User: I'm looking at a nanobody designed against the response regulator DivK from Planctomycetia. How does it sit on the target?

Target: MASPPSRSPDAPARNSRVLIVDDNKDLALSLARLLSILGYEVRTEFDGARGIEAAREFQPRAILLDIGLPRIDGYQVARTLRDEGLNMLIIAISGYGQEEDRRRSQQAGMDHHVTKPVDVKTIASLIGDPA

Starting design: QVQLQESGGGLVQPGGSLRLSCAASGLDDDFHIYSWYRQAPGKERELVATTLDFFTNAQYADSVKGRFTISRDNAKNTVSLQMNSLKPEDTAVYYCNLGEFSGLTIEDYWGQGTQVTVSS

Folding the sequences together gives this model.
């Protein structure tokens, strides 16, 4: 089922598109399955470079972004997207939730920081109603 | 422990209406999906309608769009299926389903089923 087009960059997007960028394929695919059941349109990518390309092409409402990506890490992905003026919701996913990790996420332009293990209820509450 | 109790099935003529109801008890939290499924003799169980406590959206099988309406009463933890303009093809056992999310898994709970028969 086709999603409605994205809204202006100055307003929260009302589309149902969610992009997951995480090199842990089992986690990414499991999360994608549950979010799809909840009504989101989900795309997965498994490295930062492809994540950046997908963000441009797919124009998601939200990105679930693993920080520990190889080569181009999640901080670099977030900074790149923000430098390009993309304002979609970015939710950082990390093994640690210490205060320093939260500060780095904010400085990179991420909106939320979620610690593993990932809980789909928490993710859905941060993204909001899929349409 | 989650328990589902269905009601409202019966015999109805083509073009008629029925309202199914499903009462849920034993819920651990407020994050779950209610669905109605149906199974005709010799066929696989199919999704009819789904809704979420958390979200306002409802989804329907193409075959029932515009005729069936799913609704919920959060105060009573009930979900209902209003079935209008019934056709013989709607004859089936209708099942209430509740999906509870936990971490990265979902656990399904099922009612006993209620028979809907649409016949002249």
């Amino acid at each position: 089922m086709a999603s409605p087009p994205s809204r202006s960059p100055d307003a929260p997007a009302r589309n149902s598109r969610v992009l997951i960028v995480d090199d842990n394929k089992d986690l990414a695919l499991s999360l994608a399955r549950l979010l799809s059941i909840l009504g989101y349109e989900v795309r997965t990518e498994f490295d930062g470079a492809r994540g950046i390309e997908a963000a441009r092409e797919f124009q998601p409402r939200a990105i679930l972004l693993d920080i520990g990506l190889p080569r181009i890490d999640g901080y670099q992905v977030a900074r790149t997207l923000r430098d390009e003026g993309l304002n979609m919701l970015i939710i950082a996913i990390s093994g640690y939730g210490q205060e320093e990790d939260r500060r780095r996420s904010q400085q990179a332009g991420m909106d939320h920081h979620v610690t593993k293990p990932v809980d789909v209820k928490t993710i859905a509450s941060l993204i909001g109603d899929p349409a | 422990q989650v328990q589902l109790q269905e009601s409202g099935g019966g015999l109805v003529q083509p073009g008629g209406s029925l309202r199914l109801s499903c009462a849920a008890s034993g819920l651990d939290d407020d994050f779950h999906i209610y669905s109605w499924y149906r199974q005709a003799p010799g066929k696989e169980r199919e999704l009819v309608a789904t809704t979420l406590d958390f979200f306002t959206n409802a989804q329907y099988a193409d075959s029932v769009k515009g005729r069936f309406t799913i609704s919920r009463d959060n105060a009573k933890n009930t979900v209902s299926l209003q079935m209008n303009s019934l056709k013989p093809e709607d004859t089936a056992v209708y099942y209430c389903n509740l999906g509870e999310f936990s971490g990265l898994t979902i656990e399904d709970y099922w009612g006993q089923g209620t028979q809907v028969t649409v016949s002249s």

Advisor: The structures and binding outcomes here all come from computation, not measurement. Numbering runs sequentially along each chain, without an antibody scheme.

The binder covers a largely hydrophobic, helical surface. In CDR1, Asp29 forms a salt bridge with target Lys121, and Phe31 lies against target Leu38 and Lys121. In CDR2, Leu52, Phe54 and Phe55 cover target Leu38, Tyr40 and the C-terminal stretch, while Thr56 hydrogen-bonds to target Asp129. In CDR3, Phe101, Leu104 and Ile106 gather around target Leu34, and Gly103 makes a backbone hydrogen bond with target Val120.

User: Is the F55M, F101L variant worse at binding than the starting design?

Advisor: Yes, it's predicted to be worse. In the starting design, Phe55 rests on target Leu38, Tyr40 and Gly128 through Pro130, and Phe101 on target Leu34, Leu38 and Val120. With both rings replaced, the binder has no reliable modelled position. Lost hydrophobic coverage may be responsible, but the two edits can't be separated.

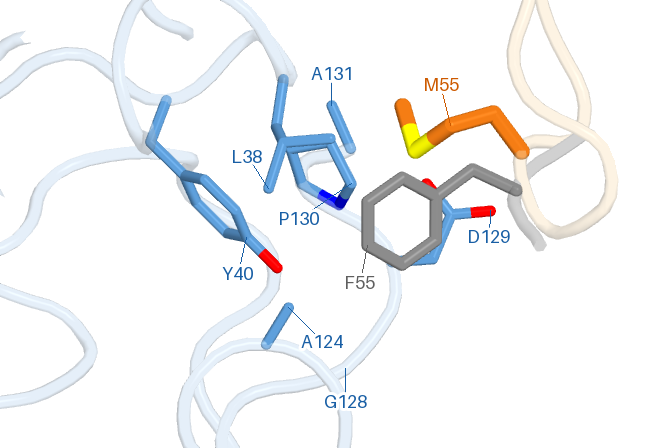
F55M laid onto the earlier pose near target Leu38, Tyr40 and Pro130, with the old side chain gray, the new one orange and target residues blue. In every panel, a dashed line is a polar contact in that particular model; the discussion ignores those that don't recur across predictions.

User: What is the expected outcome of L104Y?

Advisor: Probably much weaker binding. The binder's Leu104 nestles against Leu31 and Leu34 on a target helix, and the tyrosine variant can't be placed with confidence. A long, rigid ring with a hydroxyl may fit poorly between those leucines.

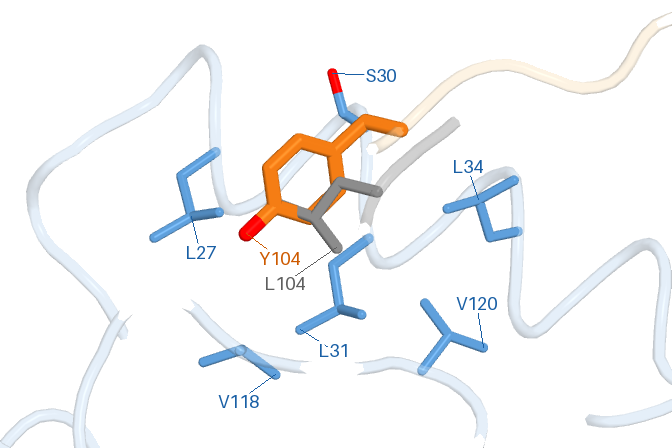
L104Y beside target Leu27, Leu31, Leu34 and Val120.

User: I'm deciding whether to order I106L. Does it bind better or worse?

Advisor: Worse, by the prediction, so the starting design remains the running best. Ile106 in CDR3 touches target Leu34, and with leucine the pose becomes uncertain. The two side chains are equally large and similarly hydrophobic, so this contact doesn't explain the drop.

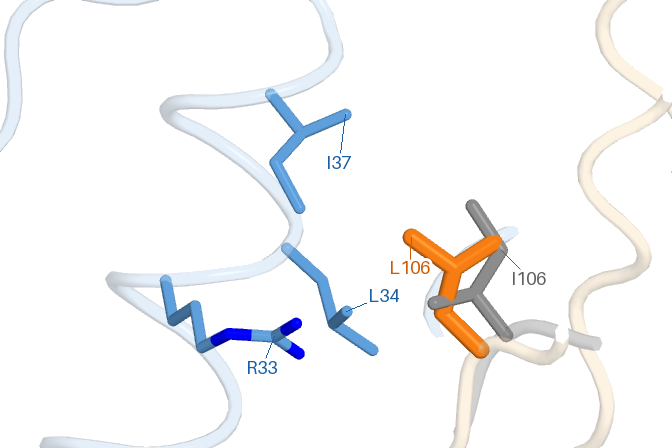
I106L near target Arg33, Leu34 and Ile37.

User: Is the I33K, T56S variant worse than the running best?

Advisor: No, it's predicted to be better, and both edits carry forward. Ile33 in CDR1 only grazes target Ile37 and Leu38, whereas Lys33 settles against Ile37, as the binder's Ile106 now does too. Lysine's long hydrocarbon stem can cover a hydrophobic residue while leaving its charge in water. Ser56 gives up threonine's hydrogen bond to target Asp129, keeping just a faint contact. The extra packing may outweigh that loss, though the gain belongs to the pair.

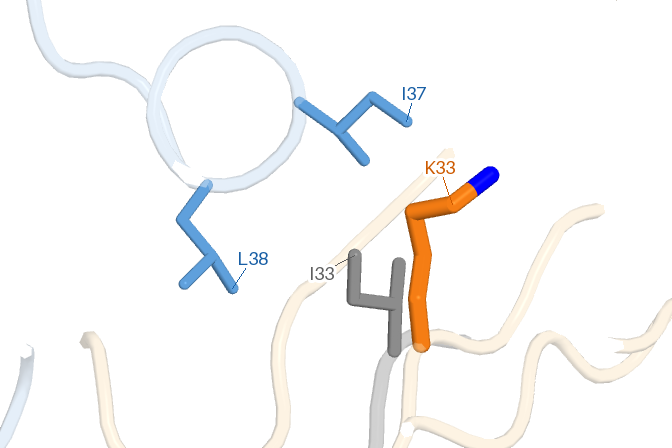
I33K next to target Ile37 and Leu38.

User: What should I expect from L104I with T105M?

Advisor: Probably diminished binding. In CDR3, Leu104 lies on target Leu31 and Leu34, while Thr105 only brushes Leu34. The variant has no dependable pose. Isoleucine branches closer to the backbone and might meet the helix less well, but the methionine could also be responsible.

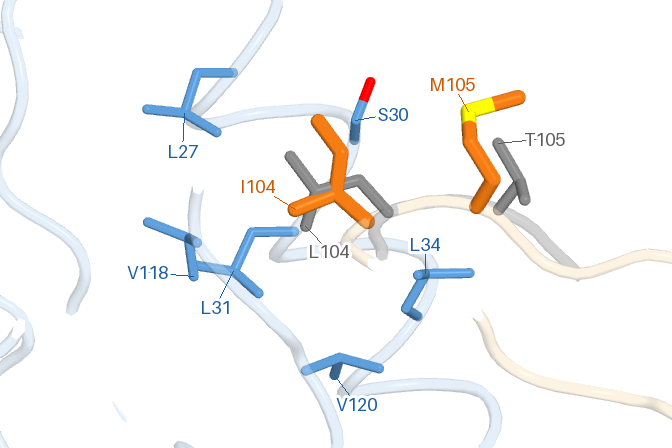
L104I and T105M near target Ser30, Leu31 and Leu34.

User: Would F55L bind better or worse?

Advisor: Far worse, according to the prediction. In the running best, Phe55 lies over target Gly128, Asp129 and Pro130, and with leucine no convincing pose emerges. Leucine keeps the hydrophobic character, and these few loop contacts don't account for so large a drop.

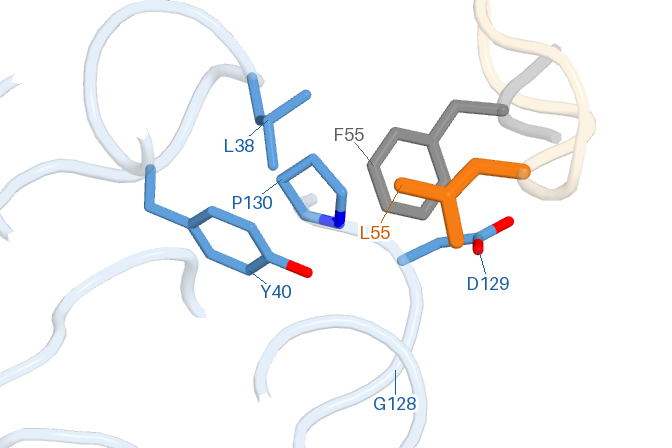
F55L near target Tyr40, Gly128, Asp129 and Pro130.

User: Is F55Y with G103S worse than the running best?

Advisor: Yes, predicted binding is worse, despite new hydrogen bonds. Tyr55 loses the contact with target Gly128, stays on Asp129 and Pro130, and bonds to target Tyr40. Ser103 keeps glycine's backbone bond with target Val120 and adds one to the backbone of Val118. The contacts don't explain the loss, though polar groups must shed water to make such bonds, which can cancel their benefit.

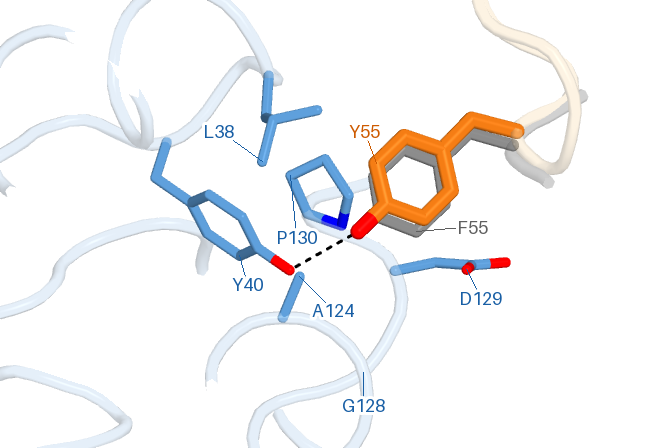
F55Y among target Tyr40, Asp129 and Pro130.

User: What is the expected outcome of F31Q with G103W?

Advisor: Probably a large loss of binding, and the pose is unresolved. Glutamine removes the Phe31 ring from target Leu38, Lys121 and Ala124. Tryptophan adds great bulk where the binder's Gly103 meets target Val120 backbone to backbone. Either edit could disrupt the interface.

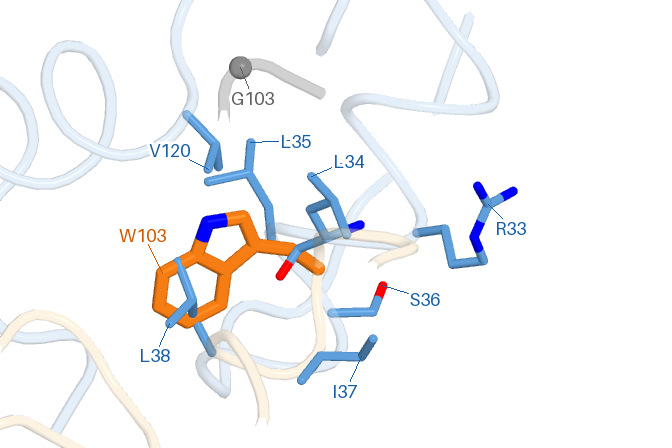
G103W laid onto the earlier pose, near target Leu34, Leu38 and Val120.

User: Should I order F55Y alone? Is it better or worse?

Advisor: Neither; it's predicted to bind about the same, and the running best stands. Where Phe55 spans target Gly128 through Pro130, Tyr55 concentrates on Asp129, touching it and hydrogen-bonding to it. Since tyrosine alone is tolerated, the earlier loss with G103S points toward the serine, or toward that combination.

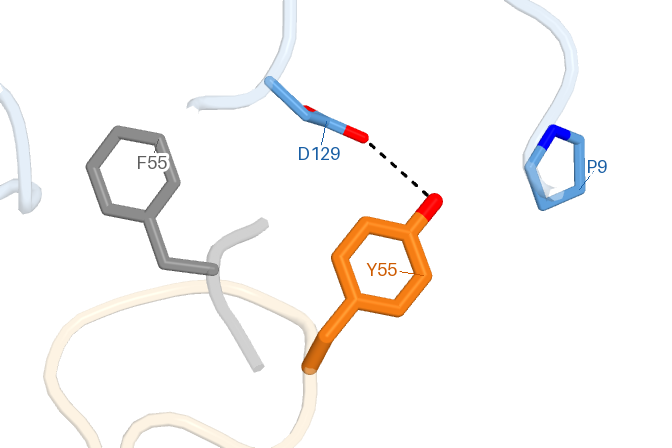
F55Y with the old binder laid onto the new pose, near target Pro9 and Asp129.

User: Is F55G worse than the running best?

Advisor: No, they're comparable in the prediction, so it isn't adopted. Of the ring's loop contacts, Gly55 retains only a trace with target Asp129. The binder's Phe54 also leaves target Ala124, and Ile106 leaves target Ile37. The ring therefore seems dispensable, and the leucine result can't simply reflect its absence. Glycine's flexibility may compensate, but the contacts don't show that.

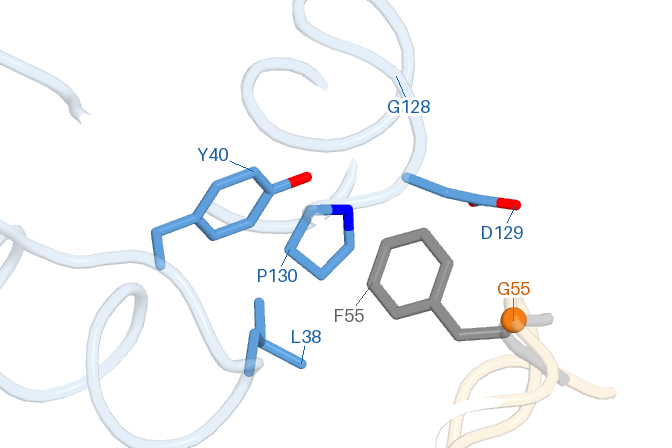
F55G near target Gly128, Asp129 and Pro130.

User: What do you expect from G103H?

Advisor: Probably far weaker binding, with no trustworthy pose. Glycine lets CDR3 come close enough to bond with the backbone of target Val120, and a histidine ring may obstruct that approach. Tight space or a need for glycine's backbone freedom would also fit the losses in the serine and tryptophan variants.

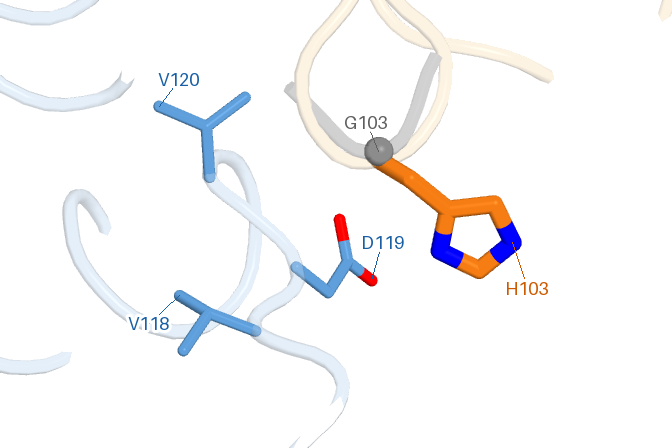
G103H beside target Val118, Asp119 and Val120.

User: Does F54Y bind better or worse?

Advisor: Neither; predicted binding is about level, and phenylalanine stays. Tyr54 in CDR2 preserves the ring's contact with target Ala124 and adds a hydrogen bond to the backbone of Ser125. Meanwhile, the binder's Ile106 loses target Ile37. The hydroxyl is accommodated without an evident net benefit.

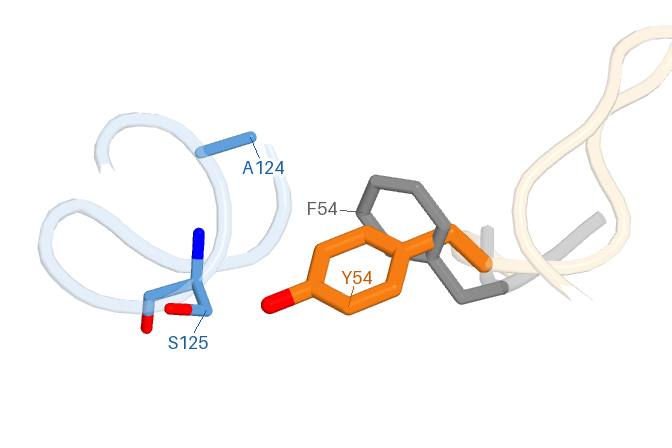
F54Y next to target Ala124 and Ser125.

User: Is L104N worse than the running best?

Advisor: Yes, it's predicted to be much worse, and its placement is uncertain. Asparagine is near leucine in size, but target Leu31 and Leu34 offer its amide no side-chain hydrogen bonds. Together with the tyrosine and isoleucine variants, this suggests that the site needs both leucine's hydrophobicity and its shape.

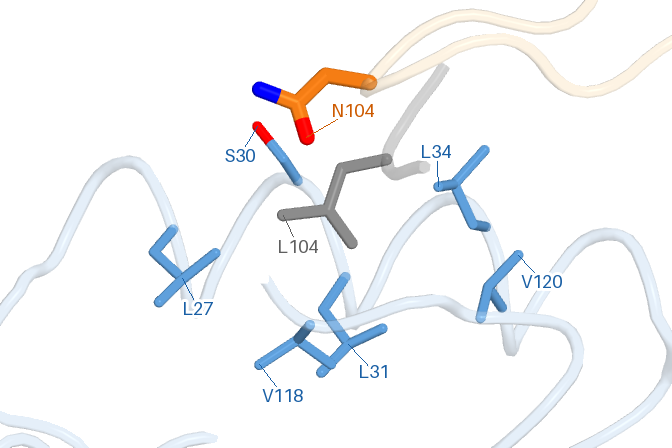
L104N near target Leu27, Leu31 and Leu34.

User: What is the expected outcome of D53P?

Advisor: Probably improved binding, making this the running best. Asp53 in CDR2 has no lasting contact with the target, whereas Pro53 rests on target Leu38. The binder's Phe55 loses target Gly128. Replacing a charge with a nonpolar ring plausibly suits the hydrophobic patch, and proline may also steady the loop.

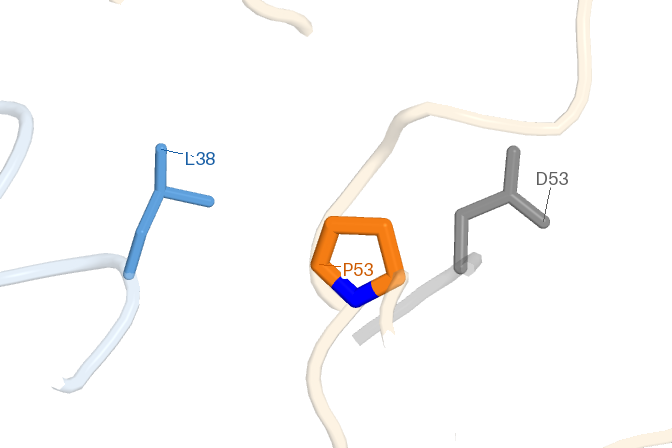
D53P beside target Leu38.

User: I'm considering ordering F55G with I106L. Better or worse?

Advisor: Better; predicted binding improves, and both edits are kept. By now Phe55 only skims target Asp129, and Gly55 makes no persistent contact, while neighbouring Phe54 gains target Leu38. Leu106 keeps target Ile37 but gives up isoleucine's contact with Leu34.

On earlier designs, F55G alone is neutral and I106L alone is unfavorable in the predictions, so context appears to matter. Removing one ring may let the other settle against the target, but neither edit can be credited separately.

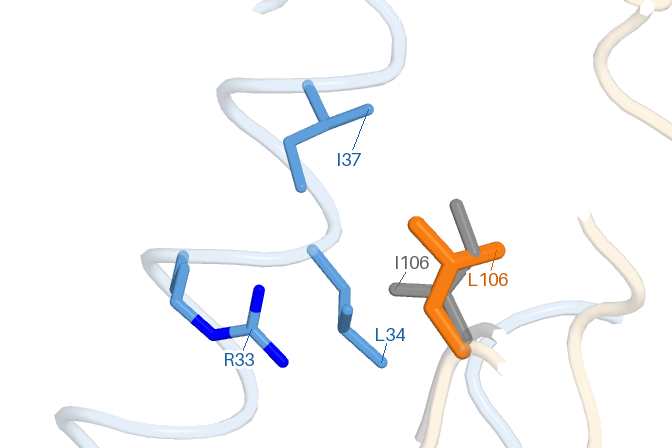
I106L alongside target Arg33, Leu34 and Ile37.

User: Is F54W with L106I worse than the running best?

Advisor: No, they're predicted to be comparable, and the running best is retained. Trp54 keeps phenylalanine's contacts with target Leu38, Tyr40, Asp129 and Pro130, and reaches Ala124 and Gly128 too. Ile106 touches target Leu34 instead of Ile37. There seems to be room for a larger ring, though the two edits could be offsetting each other.

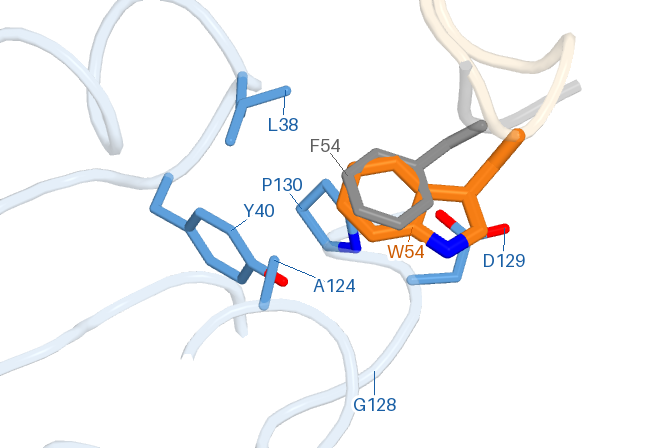
F54W among target Leu38, Tyr40, Ala124 and Pro130.

User: What should I expect from F31Q with L106G?

Advisor: Probably sharply diminished binding, with no well-defined pose. The binder loses both the Phe31 ring over target Leu38, Lys121 and Ala124 and the Leu106 side chain on target Ile37. Stripping two hydrophobic contacts is a plausible cause, but their shares are unknown.

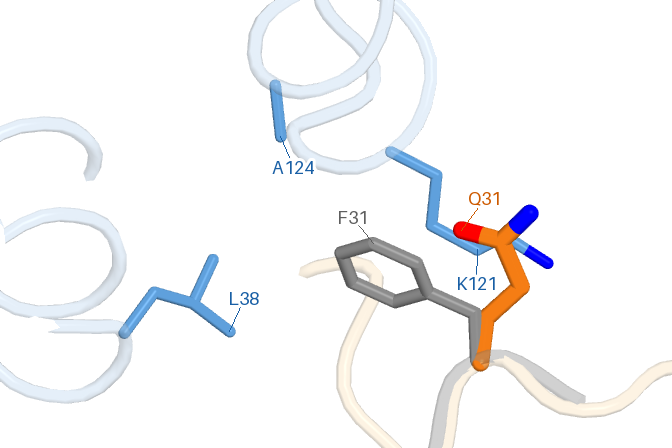
F31Q laid onto the earlier pose, near target Leu38, Lys121 and Ala124.

User: Would F31E bind better or worse?

Advisor: Far worse, as predicted. Glu31 still touches target Lys121, without forming a salt bridge, and loses the ring's contacts with Leu38 and Ala124. The binder's Phe101 gains a backbone hydrogen bond to target Lys121, evidently too little to compensate. Despite the nearby positive charge, this site appears to need a hydrophobic side chain, which also fits both glutamine variants.

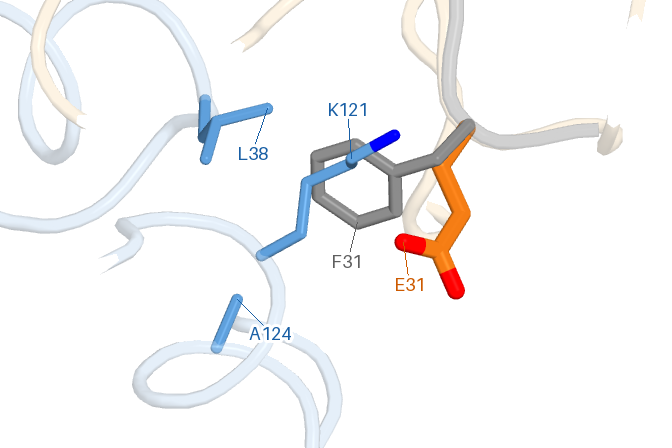
F31E near target Leu38, Lys121 and Ala124.

User: Which design comes out best overall?

Advisor: The one carrying I33K, D53P, F55G, T56S and I106L. It is predicted to bind far better than the start, with a confidently modelled interface.

Final design: QVQLQESGGGLVQPGGSLRLSCAASGLDDDFHKYSWYRQAPGKERELVATTLPFGSNAQYADSVKGRFTISRDNAKNTVSLQMNSLKPEDTAVYYCNLGEFSGLTLEDYWGQGTQVTVSS

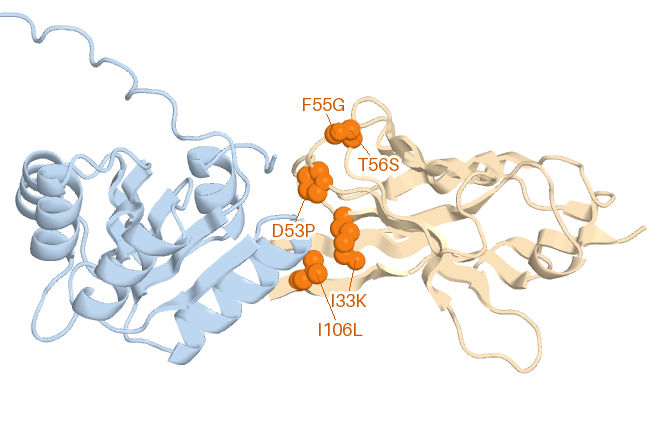
The whole final complex, with the target pale blue, the binder pale orange and side chains that differ from the start as orange spheres.

User: What does this target want from a binder?

Advisor: The predictions favor hydrophobic coverage of its helices. Target Leu38 is central, surrounded by the binder's Phe31, Leu52, Pro53, Phe54 and Phe101. Target Ile37 takes Lys33, Phe101 and Leu106, while Leu104 lies against target Ser30 and Leu31. The polar contacts are Asp29's salt bridge with target Lys121 and Gly103's backbone bonds to target Asp119 and Val120.

On the binder, the clearest preferences are phenylalanine at 31, glycine at 103 and leucine at 104, with nonpolar proline favored over aspartate at 53. Position 54 accepts each aromatic ring tried, position 55 can do without a side chain, and the choice of leucine or isoleucine at 106 depends on context. The predictions argue against polar replacements at 31 or 104, bulk at 103, leucine at 55, and trusting an extra hydrogen bond to improve binding by itself.